# Side-chain swaps in a minibinder against a Moraxellaceae DUF4252 protein

The target is a DUF4252 domain-containing protein from Moraxellaceae.

Target sequence: MMKKIYISLLFLSGFSGQVYSAEIDQATANRFISNFYQAIHKHDMTTVSKMMDDKVTIKIVLAETTPQQTFTLTKVDYLQQWKAIWRFASDEKYELKNVKVNTLNGLAVVSLQGKQNRVFFGKKTVQENDLNIMLNNDQNRLKIVAINSNTKLG

Starting binder sequence: MSKKRDKEFSKLMKEFYKEVKKMPKKASKLLIKLVDFLEELYEENKDNNEQLLRAVKNFDLLLKFSVGDFSKKAKKIVEAVIKFLAKQ

Predicted structure:
């Protein structure tokens, strides 16, 4: 049950102005994330690209390296990494769990745990990610505006 | 100037094809695929050397974290391309 707190600027109207825009429900977040990873699994660059804002930022932390390594990618960088993975990978499997949606400053933040299995460049690999994916609802279109990943390689 | 770079890049790729074709069949197949991929990256990004260099460096990171000893030749090929592009 959600109790609504009305902002004092809307005190006289009381009812109409207190809707948090860009809020999405759990089912919508689940469907969006599933569609995104389905596009990745199908090697559908066009769909992956259309689901991402052109100015998206991607930050990847390799949690178990010494020293810890952090990489910041643009949209072009991120798509080229998927292109490379698709070129040299086989036996790809993507598992998603614990998908939760929260709202932060009018944007949906989706947290989840991802597991990616593949044979890459002839070697069986496992990648486990703790992901935060920030979505913006622009003109009734959801787009990814940030991806933060804490990544563990197996 | 860009024609000179293209010719030098093509020569570098031809040298890699010769080297990798001499390797055992399984390794040779994979490494030919790598050289093909690097040519595709070059062609897709040749009008923006900074973006091309980033793309190859990003691929180098994938190799360094993903594969073992079999990949040492692949890593050397990618590093040579990075050095070539950094001179441009």
């Amino acid at each position: 049950m959600m109790k609504k707190i009305y902002i004092s600027l809307l005190f006289l109207s009381g009812f109409s102005g207190q809707v948090y825009s860009a809020e999405i429900d759990q089912a919508t977040a689940n469907r969006f994330i599933s569609n995104f990873y389905q596009a990745i699994h199908k090697h559908d660059m066009t769909t992956v690209s259309k689901m991402m804002d052109d100015k998206v930022t991607i930050k990847i932390v390799l949690a178990e390296t010494t020293p810890q390594q952090t990489f910041t990618l643009t949209k072009v960088d991120y798509l080229q990494q998927w292109k490379a993975i698709w070129r040299f990978a086989s036996d790809e499997k993507y598992e998603l769990k614990n998908v939760k949606v929260n709202t932060l400053n009018g944007l949906a933040v989706v947290s989840l745990q991802g597991k990616q299995n593949r044979v890459f460049f002839g070697k069986k690999t496992v990648q486990e990610n703790d992901l935060n994916i920030m979505l913006n609802n622009d003109q009734n279109r959801l787009k990814i505006v940030a991806i933060n990943s804490n990544t563990k390689l197996g | 100037m860009s024609k000179k770079r293209d010719k030098e890049f093509s020569k570098l790729m031809k040298e890699f094809y010769k080297e990798v074709k001499k390797m055992p069949k399984k390794a040779s197949k994979l490494l030919i695929k790598l050289v093909d991929f690097l040519e595709e990256l070059y062609e897709e990004n040749k009008d923006n050397n900074e973006q091309l260099l980033r793309a190859v460096k990003n691929f180098d990171l994938l190799l360094k974290f993903s594969v073992g000893d079999f990949s040492k030749k692949a890593k050397k090929i990618v590093e040579a391309v990075i050095k070539f592009l950094a001179k441009q």

All structures and outcomes described here are computed predictions rather than laboratory measurements.

## 1. Ala55→Gln and Ser71→Pro

In this binder, Ala55→Gln with Ser71→Pro is predicted to boost binding. On helix 3, Ala55 only grazes target Gln80, whereas the longer glutamine rests against it and hydrogen-bonds to target Asp77. Loop residue 71, previously without steady contact, now brushes target Phe121. The new hydrogen bond is a plausible cause, though neither swap is tested alone. This candidate becomes the reference, the design on which further swaps are made.

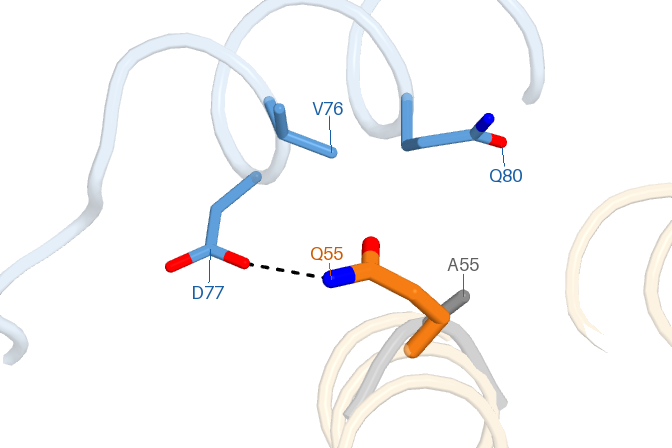
Binder Ala55→Gln, with the old side chain gray, the new one orange, and target Val76, Asp77 and Gln80 blue. Here and below, any dashes link polar atoms that lie close in one sampled model; the description keeps to bonds found in a majority of the models.

## 2. Lys33→Tyr and Asn58→Leu

The model says Lys33→Tyr with Asn58→Leu weakens the interface. Lys33, on helix 2, hydrogen-bonds to the backbone of target Arg87 and lies against Arg87 and Phe88; tyrosine loses the bond and scarcely reaches either residue. On helix 3, Leu58 meets target Asp77 but lacks the backbone hydrogen bond that Asn58 makes with target Gln81. Either loss could matter, and the reference stands.

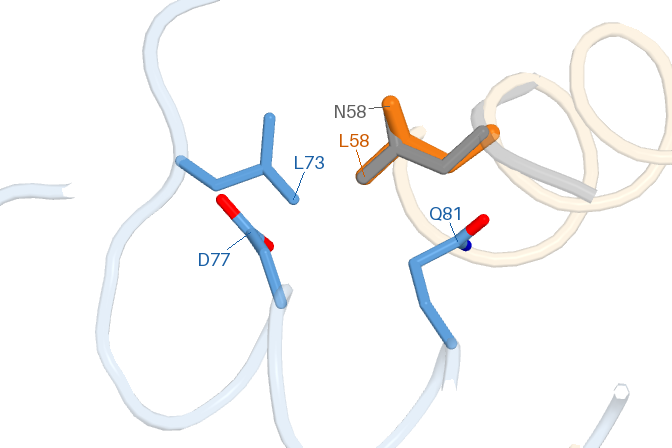
Binder Asn58→Leu beside target Leu73, Asp77 and Gln81.

## 3. Lys33→His and Gln51→Asn

Incorporating Lys33→His and Gln51→Asn is expected to reduce affinity. Histidine keeps contact with target Phe88 but loses the bond to the Arg87 backbone, perhaps for want of lysine's flexible reach. Shortening residue 51 on helix 3 removes faint contacts with target Val76 and Asp77. Nearby, binder Asn58 gains hydrogen bonds while Arg54 and Gln55 lose some. Neither swap is kept.

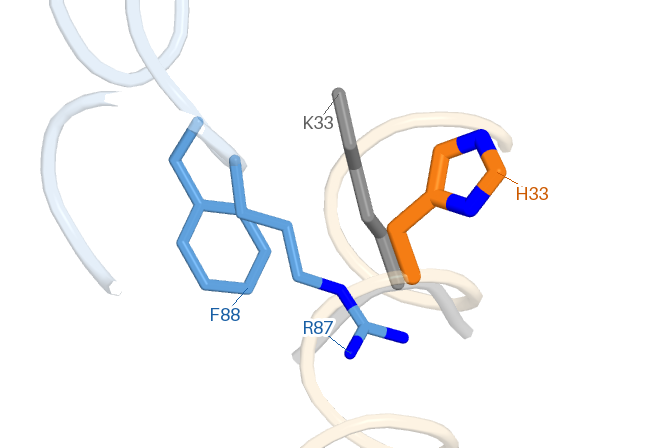
Binder Lys33→His beside target Arg87 and Phe88.

## 4. Gln55→Asp and Phe70→Pro

Here Gln55→Asp with Phe70→Pro lowers predicted binding sharply. Aspartate gives up the hydrogen bond to target Asp77 and brings a like charge near it, which is probably unfavorable. Loop residue 70 makes no steady contact in either form, although proline could reshape the loop. The binder shifts on the target, and its Lys33, Glu44 and Arg54 lose polar links. The reference is unchanged.

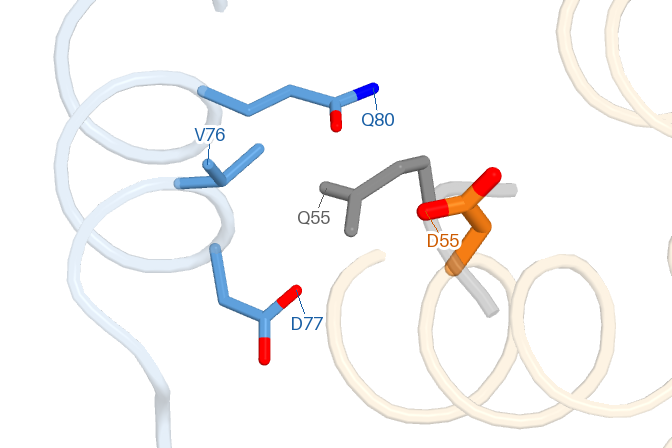
Binder Gln55→Asp beside target Val76, Asp77 and Gln80.

## 5. Phe37→Leu and Phe59→His

In this binder, Phe37→Leu with Phe59→His is predicted to reduce binding greatly. The two phenylalanines, from helices 2 and 3, both cover target Ala84 and Phe88. Leu37 no longer reaches Ala84, and the more polar His59 exchanges Phe88 for target Gln80. Binder Leu62 also loses target Ile85 and Phe120, suggesting that a shared hydrophobic cluster loosens. The candidate is dropped.

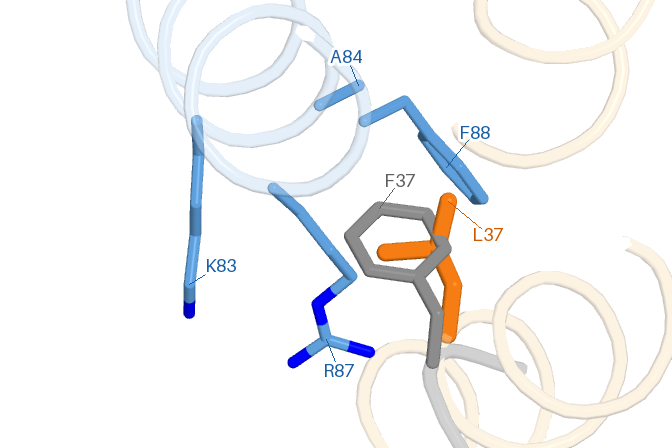
Binder Phe37→Leu beside target Lys83, Ala84, Arg87 and Phe88.

## 6. Phe37→Gln, Phe65→Tyr and Asp69→Glu

The model says Phe37→Gln, Phe65→Tyr and Asp69→Glu together weaken the interface severely. Gln37 hydrogen-bonds to target Arg87 but, like leucine, loses Ala84. Tyr65 on helix 3 keeps target Leu62, Phe71 and Leu153 while losing Gln69, and Glu69 in the binder's loop just skims target Lys123. Both candidates lacking Phe37 fare badly, which hints that its ring matters, though other swaps accompany each. The reference stays.

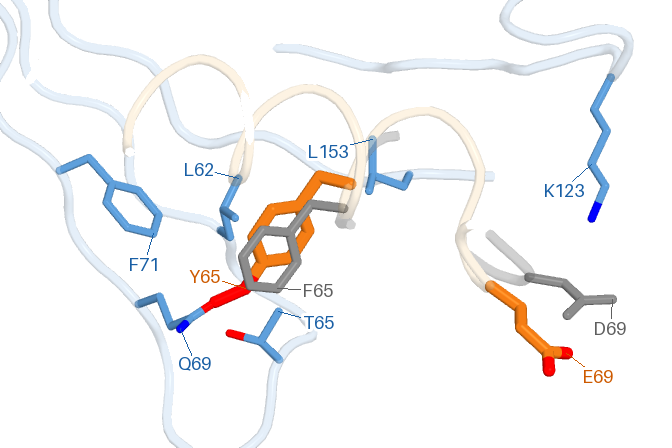
Binder Phe65→Tyr and Asp69→Glu with target Leu62, Gln69, Phe71, Lys123 and Leu153.

## 7. Asn45→Phe, Asn58→Leu and Ser66→Gln

Incorporating Asn45→Phe, Asn58→Leu and Ser66→Gln is expected to boost affinity. Phe45 on helix 2 adds a nonpolar contact with target Val76 where asparagine had no steady partner. Leu58 lies against target Leu73 and Asp77, this time preserving the backbone hydrogen bond with Gln81. On helix 3, Gln66 retains serine's contact with target Phe120 and reaches far enough to hydrogen-bond to Gln127.

The credit cannot be divided, but Leu58 is evidently acceptable in this setting, which turns suspicion for the loss in candidate 2 toward Tyr33. All three swaps enter the new reference.

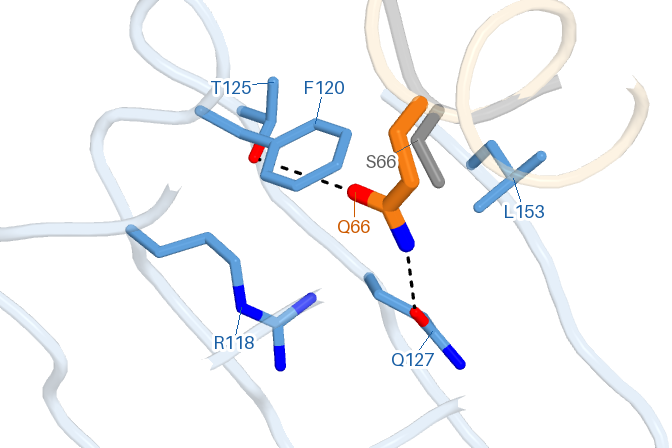
Binder Ser66→Gln with target Phe120, Gln127 and their neighbors.

## 8. Ser28→Lys, Leu61→Ala and Leu63→Ile

Here Ser28→Lys, Leu61→Ala and Leu63→Ile keep predicted binding about steady. Residue 28 on helix 2 stays clear of the target. On helix 3, Ala61 still meets target Phe71, and Ile63 takes over leucine's contacts with target Phe120 and Phe121. These nonpolar replacements seem to preserve the existing fit without improving it, so the reference is retained.

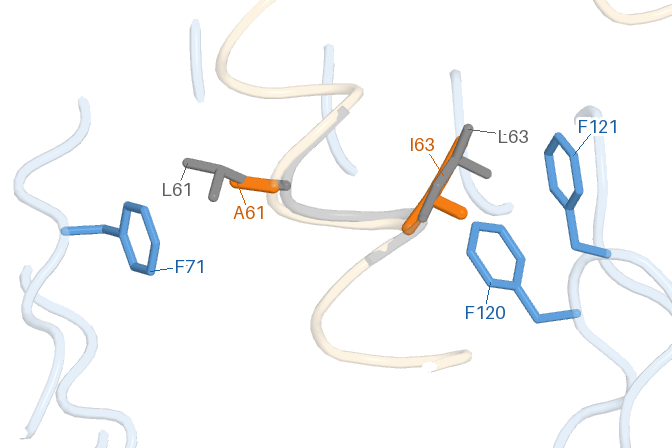
Binder Leu63→Ile and Leu61→Ala with target Phe71, Phe120 and Phe121.

## 9. Leu58→Pro and Phe59→Gln

In this binder, Leu58→Pro with Phe59→Gln is predicted to reduce binding drastically. The complex cannot be modelled with confidence, so the new contacts are unknown. In the reference, these residues cover target Leu73, Asp77, Ala84 and Phe88. Proline, which lacks a backbone amide hydrogen, probably disrupts helix 3, while glutamine puts a polar group in the hydrophobic cluster. Both are discarded.

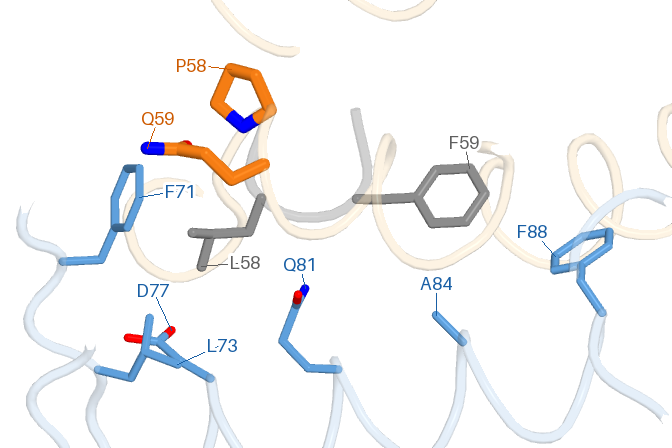
Binder Phe59→Gln and Leu58→Pro, laid onto the reference pose, with target Leu73, Asp77, Gln81, Ala84 and Phe88.

## 10. Phe65→Asn and Lys73→Met

The model says Phe65→Asn with Lys73→Met leaves the interface about as strong as before. Asn65 keeps contact with target Leu153 but lets go of target Leu62. Residue 73, on binder helix 4, has no steady partner before or after. The ring at position 65 therefore appears dispensable, but with nothing gained the reference holds.

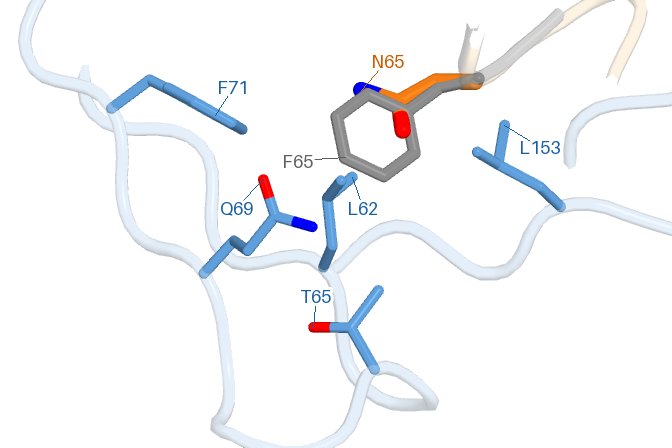
Binder Phe65→Asn beside target Leu62, Thr65, Gln69, Phe71 and Leu153.

## 11. Phe16→Tyr, Phe65→Asn and Ala74→Val

Incorporating Phe16→Tyr, Phe65→Asn and Ala74→Val is expected to leave affinity much the same. Residue 16 on helix 1 remains out of contact, and Val74 on helix 4 touches target Phe121 as alanine does. Asn65 again keeps target Leu153 and loses target Leu62, supporting the view that this position is tolerant. None is carried forward.

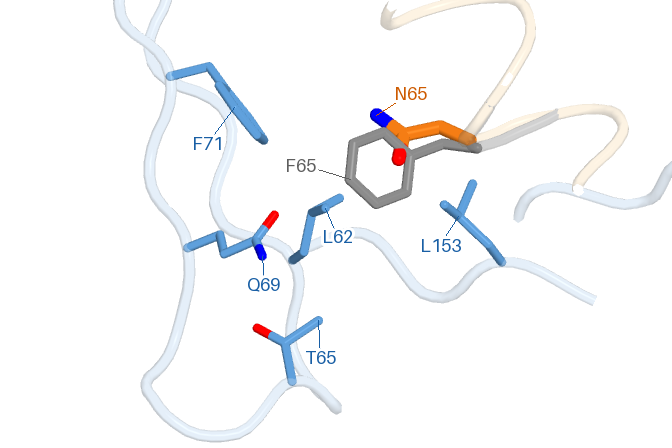
Binder Phe65→Asn with target Leu62, Leu153 and nearby residues.

## 12. Lys33→Leu and Phe45→Glu

Here Lys33→Leu with Phe45→Glu lowers predicted binding. Leucine maintains contact with target Phe88, but its side chain cannot donate a hydrogen bond to the Arg87 backbone. Charged Glu45 abandons the nonpolar target Val76. Tyrosine, histidine and leucine at position 33 all lose the same bond in poorer candidates, which suggests that it matters, although none is tested alone. The reference remains.

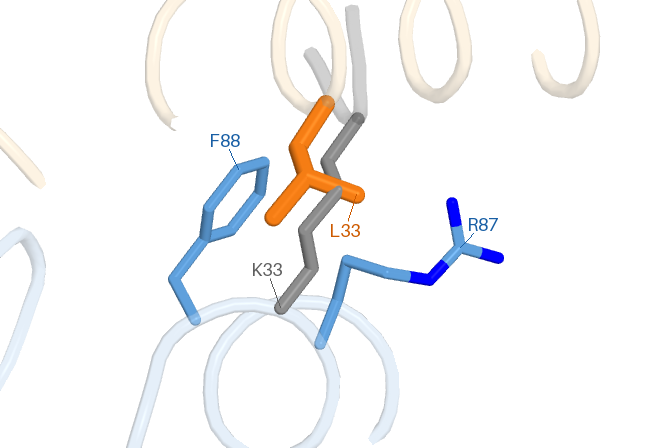
Binder Lys33→Leu beside target Arg87 and Phe88.

## 13. Asp36→Glu, Leu58→Phe and Leu63→Ala

In this binder, Asp36→Glu, Leu58→Phe and Leu63→Ala together are predicted to reduce binding. The longer Glu36 on helix 2 turns a faint contact with target Arg87 into a salt bridge. However, Phe58 loses the backbone bond with target Gln81 while keeping Leu73 and Asp77, and the small Ala63 leaves target Phe121 and only grazes Phe120. These losses apparently outweigh the added charge pair, and the candidate is set aside.

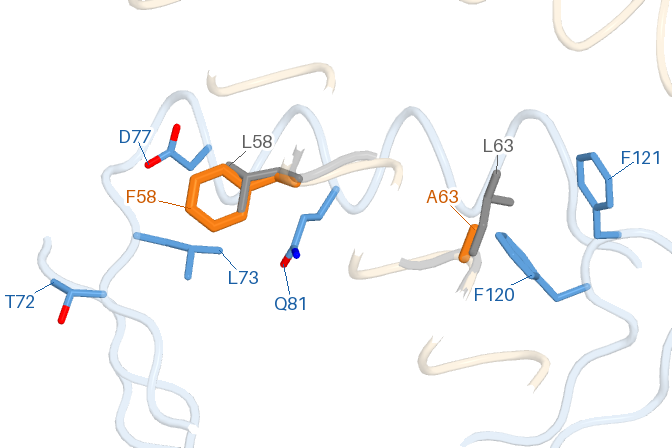
Binder Leu58→Phe and Leu63→Ala with target Leu73, Asp77, Gln81, Phe120 and Phe121.

## 14. Leu63→Ile and Lys73→Met

The model says Leu63→Ile with Lys73→Met leaves interface strength essentially intact. Ile63 holds target Phe121, though this time not Phe120, and binder Phe59 gains contact with Phe121. Met73 again has no steady partner. Isoleucine seems to supply enough nonpolar bulk to stand in for leucine, but the reference is not displaced.

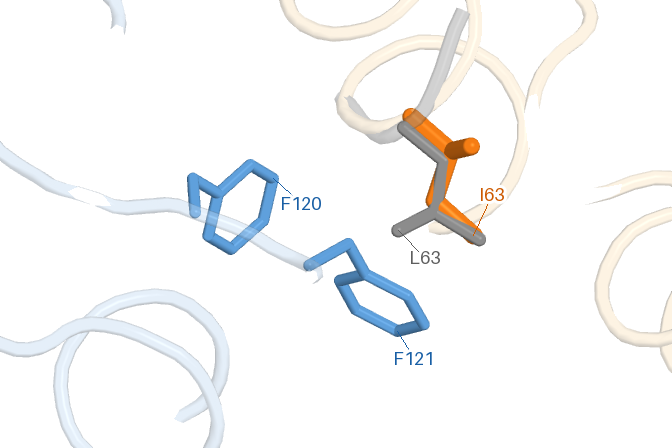
Binder Leu63→Ile beside target Phe120 and Phe121.

## 15. Glu40→Asn and Phe59→Trp

Incorporating Glu40→Asn and Phe59→Trp is expected to reduce affinity substantially. Neutral Asn40 on helix 2 forfeits the salt bridge with target Arg87, which binder Asp36 picks up. Trp59 keeps target Ala84 and Phe88 and extends to Phe120 and Phe121, while binder Val67 loses its packing against target Lys123. The larger ring may crowd the cluster, but the contacts alone do not explain so large a drop. Neither swap is adopted.

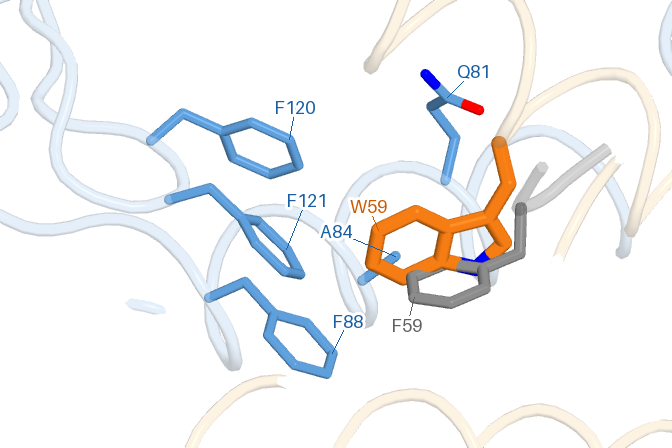
Binder Phe59→Trp among target Gln81, Ala84, Phe88, Phe120 and Phe121.

## 16. Leu30→Asn, Leu34→Phe and Arg54→Leu

Here Leu30→Asn, Leu34→Phe and Arg54→Leu lower predicted binding steeply. On helix 2, polar Asn30 loses target Phe121, and Phe34 only brushes target Phe88 and Phe121, where leucine sat against Phe88. On helix 3, Leu54 can form neither arginine's salt bridge with target Asp77 nor its hydrogen bond to the target Thr72 backbone. Nonpolar and polar anchors go together, so no single swap can be blamed. The reference is kept.

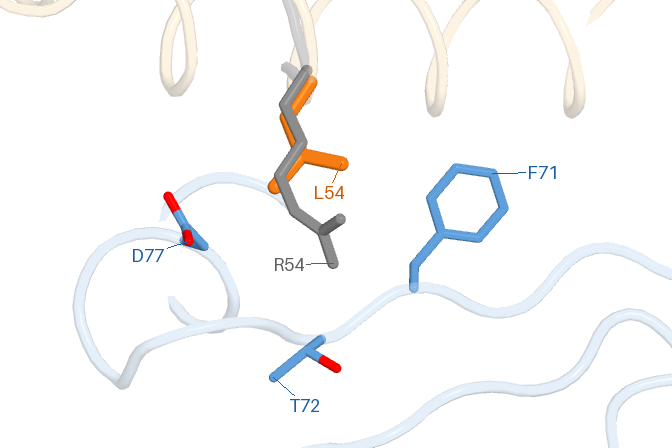
Binder Arg54→Leu, with the old binder laid onto the new pose, beside target Phe71, Thr72 and Asp77.

## The final design and what the target favors

The best design is candidate 7, which carries Asn45→Phe, Ala55→Gln, Asn58→Leu, Ser66→Gln and Ser71→Pro. It is predicted to bind far better than the starting binder, and its interface is modelled with confidence.

Final binder sequence: MSKKRDKEFSKLMKEFYKEVKKMPKKASKLLIKLVDFLEELYEEFKDNNEQLLRQVKLFDLLLKFQVGDFPKKAKKIVEAVIKFLAKQ

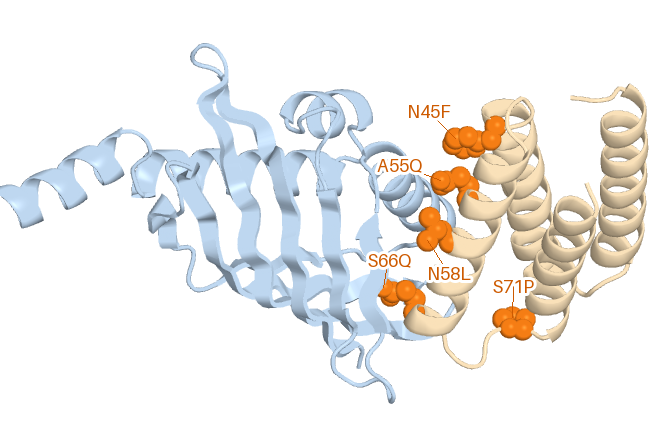
The final complex, with the target pale blue, the binder pale orange, and side chains that differ from the start as orange spheres.

The predictions favor hydrophobic cover for target Ala84, Ile85, Phe88, Phe120 and Phe121. The binder supplies it with phenylalanine at 37 and 59, leucine at 30, 34 and 62, and leucine or isoleucine at 63. Phe45 and Leu58 extend the cover to target Val76 and Leu73.

Around this patch, the favored side chains are long and polar. Binder Lys33 reaches the backbone of target Arg87, Glu40 and Glu44 pair with target Arg87 and Lys83, Arg54 and Gln55 engage target Asp77, and Gln66 meets target Gln127. Binder positions 16, 28, 61, 65, 73 and 74 appear more forgiving.

Because every candidate combines swaps, the cautions are inferences. The predictions argue against replacing Lys33, Phe37 or Phe59, shrinking residue 63 to alanine, placing an acid near target Asp77 or Val76, removing the charges at 40 and 54, and putting proline within helix 3.